# Fitting a minibinder to an Actinomycetes glutaredoxin

The starting design was a 73-residue minibinder that lay with its third and fourth helices against its target, a glutaredoxin from Actinomycetes. Every structure and every effect on binding described here was computed, not measured.

Target sequence: MTAAPRAGTEPAEVILVTAPACHFCDDAHARLRDLQDVGLLRLRTVAADSDEGAALIATHRPAMFPLTLVEGRRFHDGRIPRGKLARLVTELEAR

Starting binder: MTIKEFIRELIRLIKENGGDIEVIRRYIQRVARENPDLKSEEFLQVIADFSYYEENPKEFGEFKDDLRDLLNQ

Backbone model:
């Protein structure tokens, strides 16, 4: 039994709060976009200098960019470790 | 030193030290200190990957696989 993780459940929303000229943001965006393309999550990018971005920064107080949120909860700030992302993929696949 | 040489040495150290995370941390810190020009995307990814395993030591055995994947890109 392998393909039922999305039965009656929308993909997890992932918010990526980005800053200008941010290589870590580009890396995170590319990797999360790939996961969206295969249906594991729904990615939304938010600029740090937007009203929504400023509110998210005030709430989660990231030490560095990007700030990555999974279903509204702080997942990581900064360059996403590959082992951490692989763990997330496993969890999303088990849904 | 080159980024590939760094990654190869890191893999060797992990294998020789049974995954002793403190030995690996000291090596990474020394390399970063002695090689300020080694700030490639790959180097920054190694640092990010290692930081995860510092917080998740039970999974440290997977670090060498992350390094091997990075080396083979």
């Amino acid at each position: 039994m392998t393909a039922a993780p999305r039965a009656g459940t929308e993909p997890a929303e992932v918010i990526l709060v980005t800053a200008p000229a941010c290589h870590f943001c580009d890396d995170a965006h590319a990797r999360l976009r790939d996961l969206q393309d295969v249906g594991l999550l729904r990615l939304r990018t938010v600029a740090a200098d937007s009203d929504e971005g400023a509110a998210l920064i005030a709430t989660h107080r990231p030490a560095m960019f990007p700030l990555t949120l999974v279903e509204g909860r702080r997942f990581h700030d900064g360059r996403i470790p590959r082992g951490k992302l692989a763990r997330l993929v496993t969890e999303l696949e088990a849904r | 030193m080159t980024i590939k040489e760094f990654i190869r040495e890191l893999i060797r150290l992990i294998k020789e030290n049974g995954g002793d995370i403190e030995v690996i941390r000291r090596y990474i810190q020394r390399v970063a200190r002695e090689n300020p020009d080694l700030k490639s995307e790959e180097f920054l990814q190694v640092i990010a990957d290692f930081s995860y395993y510092e917080e998740n030591p039970k999974e440290f055995g997977e670090f060498k696989d992350d390094l091997r994947d990075l080396l083979n890109q």

Helix 3 supplied most of the initial interface. Binder E41 formed a salt bridge with target R79, and binder A48 rested against the same arginine. Binder Q45 and D49 hydrogen-bonded to the target backbone at I80 and R82, respectively, while binder Y52 lay across target P81, G83 and K84. From helix 4, E59 paired with target R87 and L70 leaned on target R82. Each mutant below was built from the running best and compared with it.

## Helix 3 and the target's basic stretch

The binder first received the substitution Q45R, in helix 3, and the predicted outcome for binding was a decline. The glutamine had hydrogen-bonded to target R31, R79 and the I80 backbone while lying against R79 and R82. The mutant could not be placed on the target reliably, so its contacts were unknown, but a positive charge among those arginines was plausibly repelled. The starting design remained the running best.

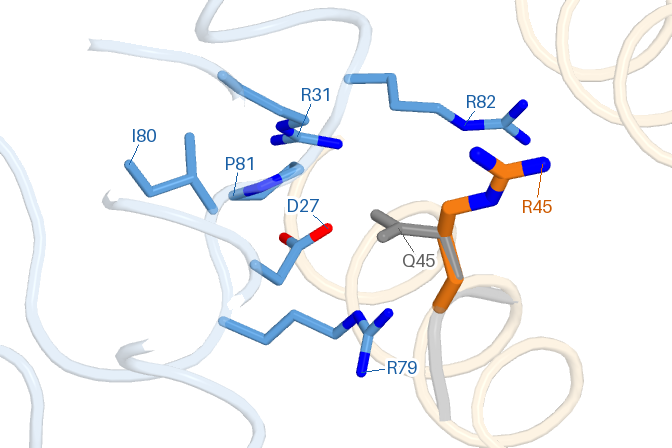
Q45R, with the mutant laid onto the earlier pose, showing the old side chain in gray, the new one in orange, and target D27, R31, R79, I80, P81 and R82 in blue. Only one of the repeated predictions is pictured each time, with dashes for its possible hydrogen bonds; the discussion ignores those that don't recur across predictions.

Next came Y52W, farther along helix 3, and its computed effect on binding was strongly favorable. The tryptophan covered target P81, G83 and K84 as the tyrosine had, and also reached R87. Binder N56 settled against target R87 as well, and binder E62 against target G83. Proline and glycine can offer an aromatic ring a shallow surface to lie on, and the larger indole probably covered more of it. This mutant became the running best.

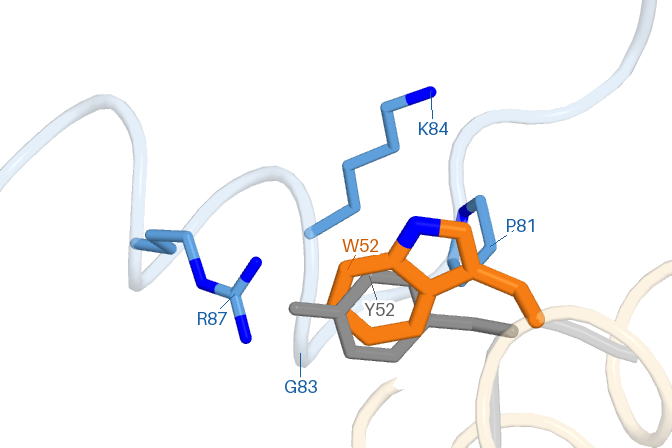
Y52W beside target P81, G83, K84 and R87.

Checked in silico, Q45Y+W52Y looked like a major downgrade. In the running best, binder Q45 now lay against target F24 and R79 and hydrogen-bonded to the R79 backbone. Y45 kept both neighbors but bonded to the R79 side chain. The restored Y52 gained a hydrogen bond to the target K84 backbone but fell short of R87, and the new contacts of binder N56 and E62 vanished. Undoing the tryptophan could have explained much of the loss, leaving the effect of Q45Y unresolved.

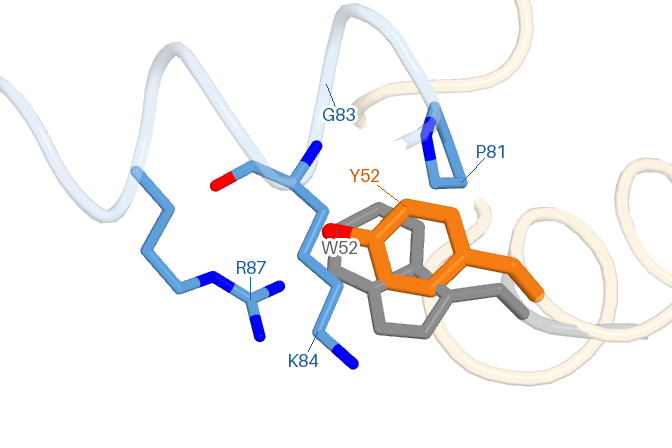
The W52Y substitution with target P81, G83, K84 and R87.

After E59D, in helix 4, the binder was predicted to bind far more loosely. The glutamate had rested on target G83 and formed a salt bridge with R87, whereas the aspartate only grazed R87. Binder D49 and Y53 also came away from target P81, and Y53 lost its hydrogen bond to the target G83 backbone. Since the charge was unchanged, the likely problem was the shorter reach of aspartate, together with the disturbance to its neighbors.

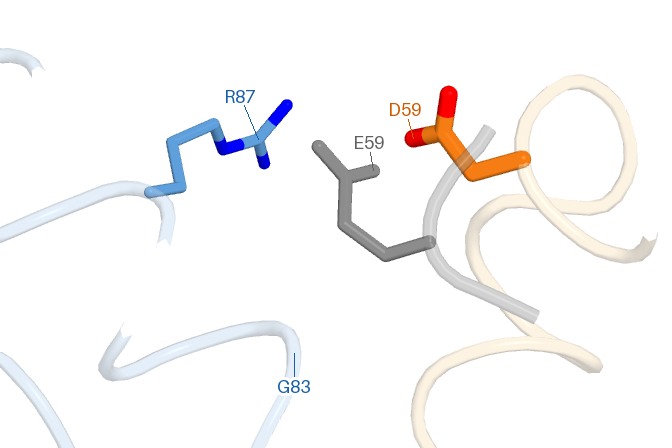
E59D near target G83 and R87.

## From target H23 and F24 along helix 3

For the E42F mutant, the modelled interface bound better. The glutamate at this helix 3 position had made no lasting contact with the target. The phenylalanine nestled against target H23, in a loop, and F24, in the adjoining helix, and binder E41 also came to rest on H23. The gain presumably came from giving those target rings an aromatic partner. E42F joined Y52W in the running best.

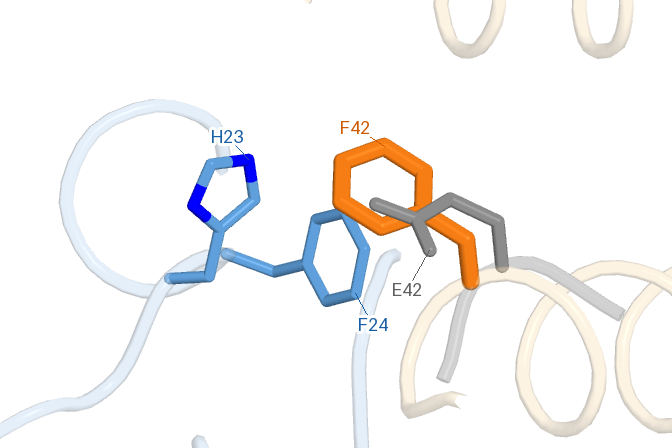
E42F with target H23 and F24.

The binder was then given E41M+F42Q, and the predicted result was a decline. Binder E41 had touched target H23, while the methionine leaned on F24 instead. Q42 kept no stable hold on either ring. Losing the phenylalanine was a plausible cause, although the paired substitutions could not be judged separately.

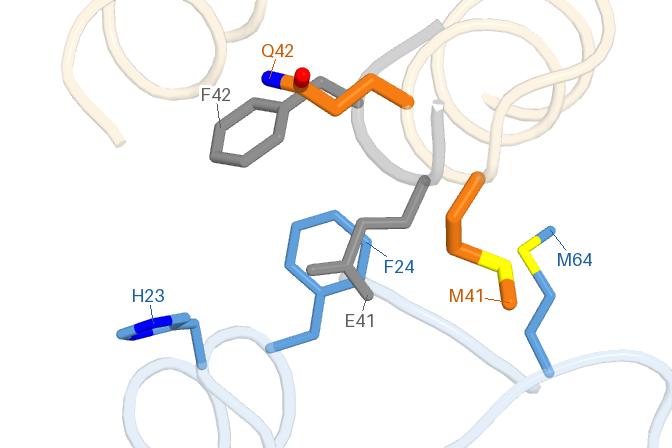
E41M+F42Q near target H23, F24 and M64.

With E41D, the computed effect on binding was neutral. The aspartate lay against target H23 just as the glutamate had, suggesting that this contact did not need the longer side chain. The running best kept E41.

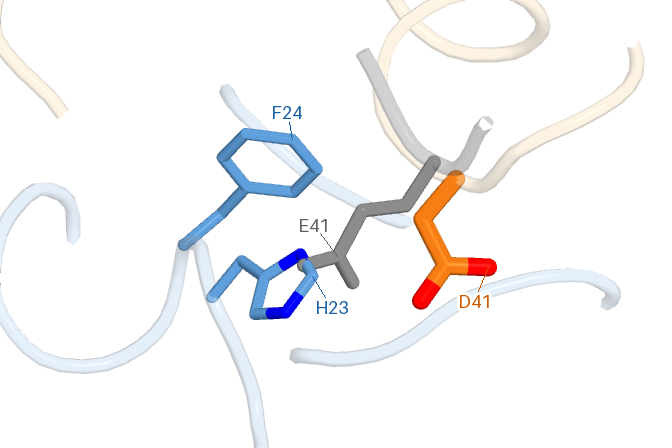
E41D alongside target H23 and F24.

In the model, W52D looked like a downgrade. The aspartate still touched target K84 and formed a salt bridge with R87, but left P81 and G83 without the indole's cover. Elsewhere, binder D49 lost its salt bridge to target R79 and binder N56 its hydrogen bond to target R87, while binder D66 gained a salt bridge to target R82. Even on so basic a surface, the added charge pairing apparently could not replace a broad ring.

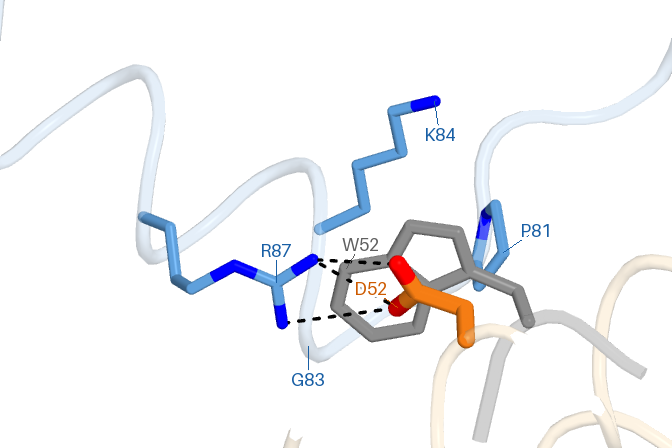
W52D with target P81, G83, K84 and R87.

## Helix 4 and the target surface from R79 to R87

After D65Y, the binder was expected to bind about as before. Both side chains at this helix 4 position rested against target R82, and neither formed a salt bridge. The contact seemed fairly indifferent to charge, and D65 was retained.

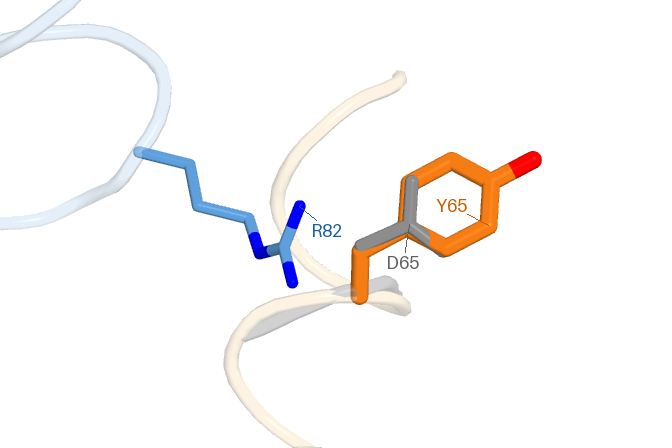
D65Y next to target R82.

For the D65E+D69E mutant, the predicted interface bound worse. E65 no longer stayed against target R82. E69 preserved the aspartate's salt bridges to target R79 and R82 and lay against R82, but it also brought its negative charge close to target D27. The lost contact, the repulsion or both could have been responsible.

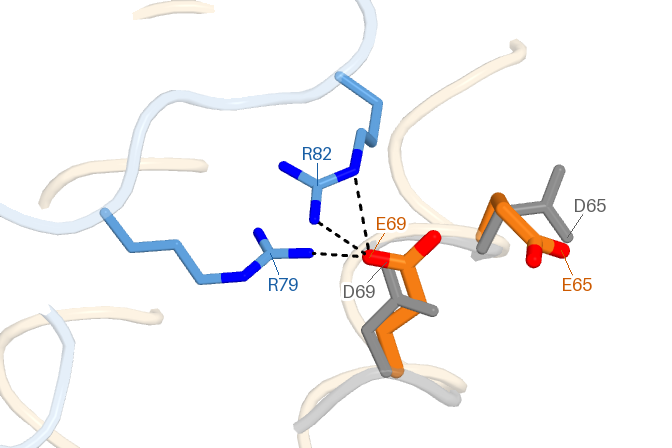
D65E+D69E with target R79 and R82.

Another helix 4 substitution, E62Q, brought essentially no change in predicted binding. The side chain traded target G83 for R82, and binder E59 lost both its contact with target G83 and its salt bridge to R87. The contacts did not explain why those losses cost so little, which cautioned against treating that salt bridge as indispensable. E62 stayed.

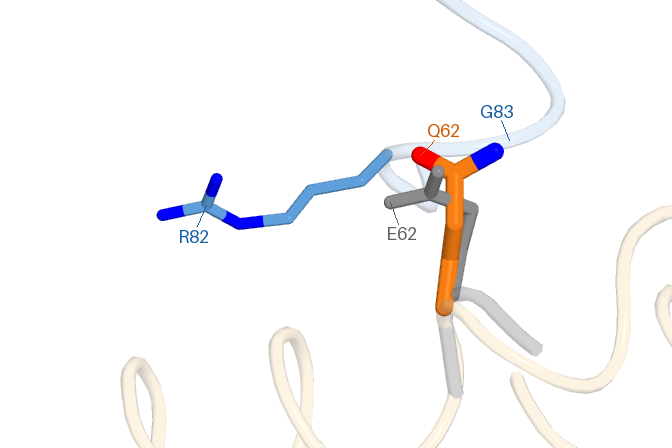
E62Q beside target R82 and G83.

Then came D66W, whose computed effect was strongly unfavorable. The aspartate had been tucked against target R79, P81 and R82, with a salt bridge to R79 and a hydrogen bond to the R82 backbone. The tryptophan made neither polar interaction and lay against target F24 and R79. Binder Q45 picked up target M64 and G78, while binder Y53, E59 and E62 each lost an interaction with target G83. The bulky ring seemed to have shifted the binder at a site suited to a small acid.

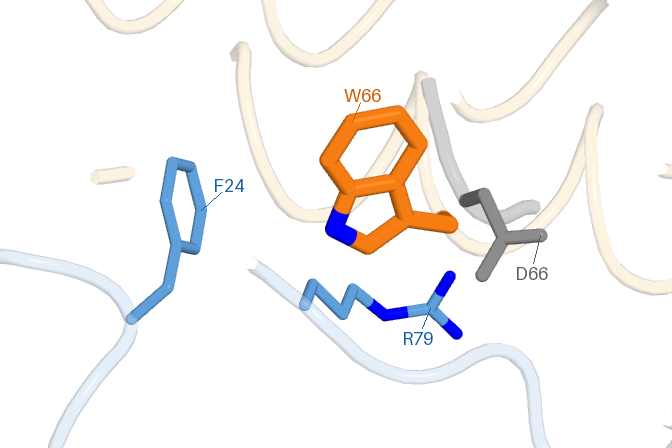
D66W with target F24 and R79, the old binder laid onto the new pose.

Evaluated computationally, E59L looked like a step down. The leucine still touched target G83 but could not pair with R87. Binder W52 also slipped off target P81 and R87, and binder N56 no longer lay against R87. Together with E59D, this suggested that glutamate's length and charge both helped keep the surrounding residues seated.

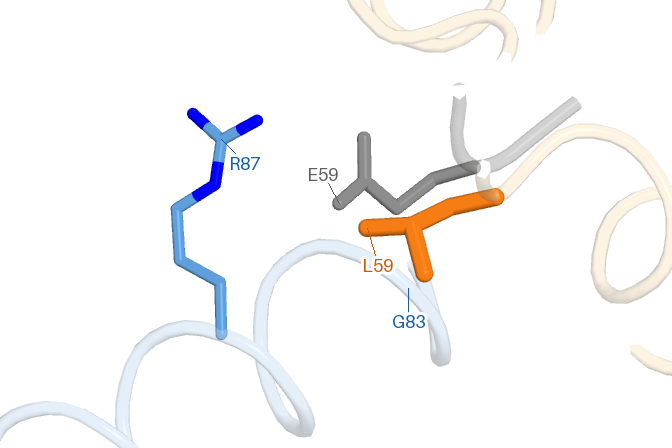
E59L near target G83 and R87.

After Y53N, across on helix 3, the binder was predicted to hold far more loosely. The tyrosine had lain over target P81 and G83 and hydrogen-bonded to the G83 backbone, while the asparagine scarcely reached P81. A new contact between binder D69 and target R79 did not compensate. The short amide probably failed to supply both surface and reach, though this mutant did not separate the value of the ring from that of its hydroxyl.

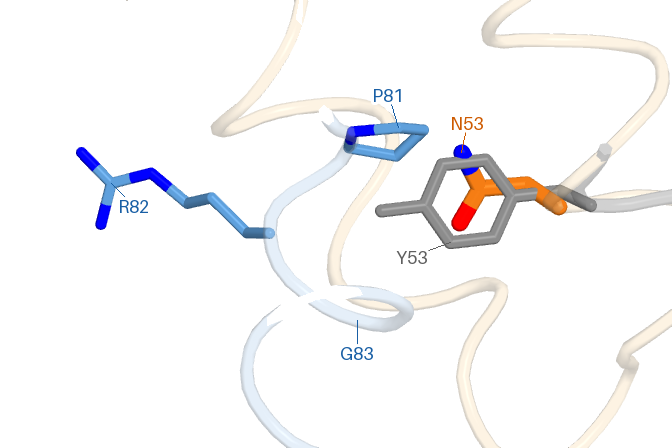
Y53N with target P81, R82 and G83.

## Around target F24, G83 and M64

For the F42Y mutant, the modelled interface bound much the same. The tyrosine stayed against target F24 but gave up H23, hinting that a ring against F24 was the more useful part of this contact. The running best kept F42.

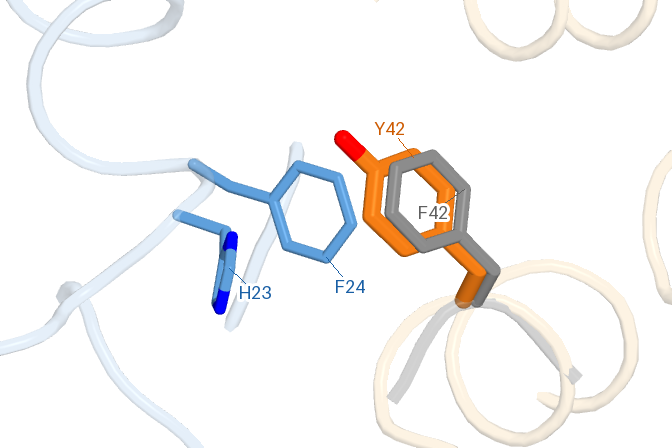
F42Y beside target H23 and F24.

The substitution E62N was made next, and predicted binding was about unchanged. The asparagine touched target G83 as the glutamate had, although binder E59 came away from that glycine. As with E62Q, the negative charge at binder position 62 appeared dispensable. The substitution was not carried forward.

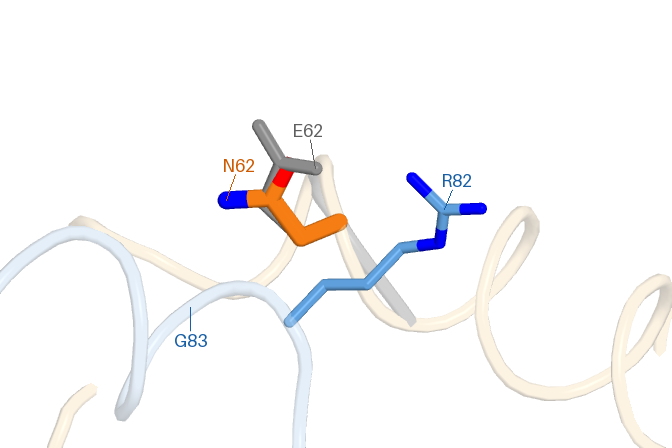
E62N with target R82 and G83.

With F42Q+E62D, the computed effect on binding was unfavorable. D62 maintained the contact with target G83, but Q42 let go of target H23 and F24. Binder E41 also stopped resting on target H23, and binder D65 on target R82. Position 62 had tolerated other substitutions, so the missing ring was the likelier cause, but neither substitution was tested alone.

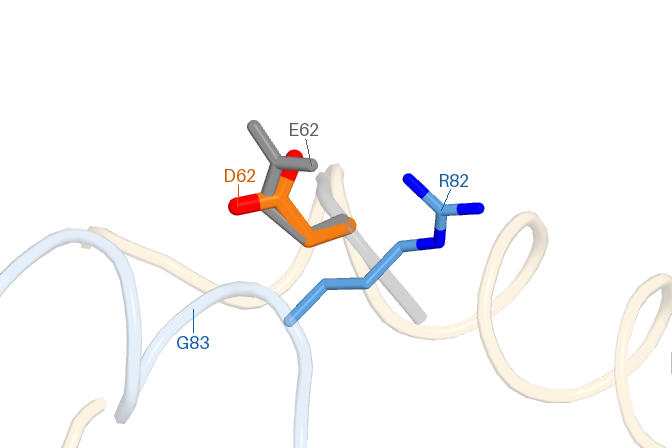
The E62D substitution near target R82 and G83.

Checked in silico, L44R+A48S, both in helix 3, looked like an upgrade. The leucine had had no consistent partner on the target. The arginine reached a target loop, hydrogen-bonding to the A63 backbone and lying along M64, which suited its polar tip and long aliphatic stem. S48, like the alanine before it, only brushed target M64. The new contacts belonged to R44, but the gain could be credited only to the pair. Both entered the running best.

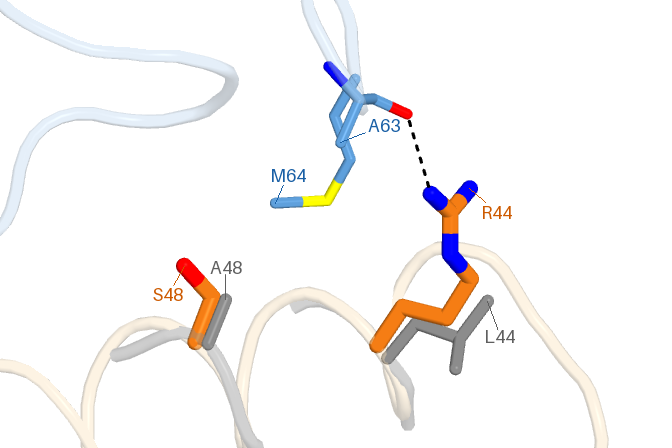
L44R+A48S with target A63 and M64.

## The interface as a whole

The best design overall carried E42F+L44R+A48S+Y52W. It had a confidently modelled interface and was predicted to bind far better than the start.

Final binder: MTIKEFIRELIRLIKENGGDIEVIRRYIQRVARENPDLKSEFFRQVISDFSWYEENPKEFGEFKDDLRDLLNQ

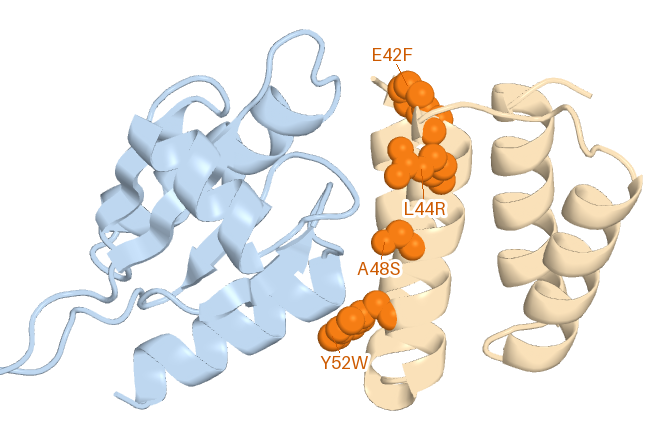
The whole final complex, with the target in pale blue, the binder in pale orange and the side chains that differ from the start as orange spheres.

The predictions favored aromatic side chains over two target patches. At target P81 and G83, these were binder W52, which also reached target R87 and far outdid tyrosine, and binder Y53, with its hydrogen bond to the target backbone. At target F24, either phenylalanine or tyrosine served at binder position 42. R44 together with S48 was also favored, extending the interface to the target loop at A63 and M64.

Opposite the target's arginines, the predictions favored acids of a fitting length: glutamate at binder position 59 for R87, and aspartate at 66 for R79 and the R82 backbone. Binder D49 and D69 supplied further salt bridges, while positions 41, 62 and 65 tolerated the single substitutions tried there. The models argued against arginine at binder position 45, tryptophan at 66, a shorter or nonpolar residue at 59, lengthening the acids at 65 and 69 together, and trading the rings at 42, 52 or 53 for smaller polar side chains.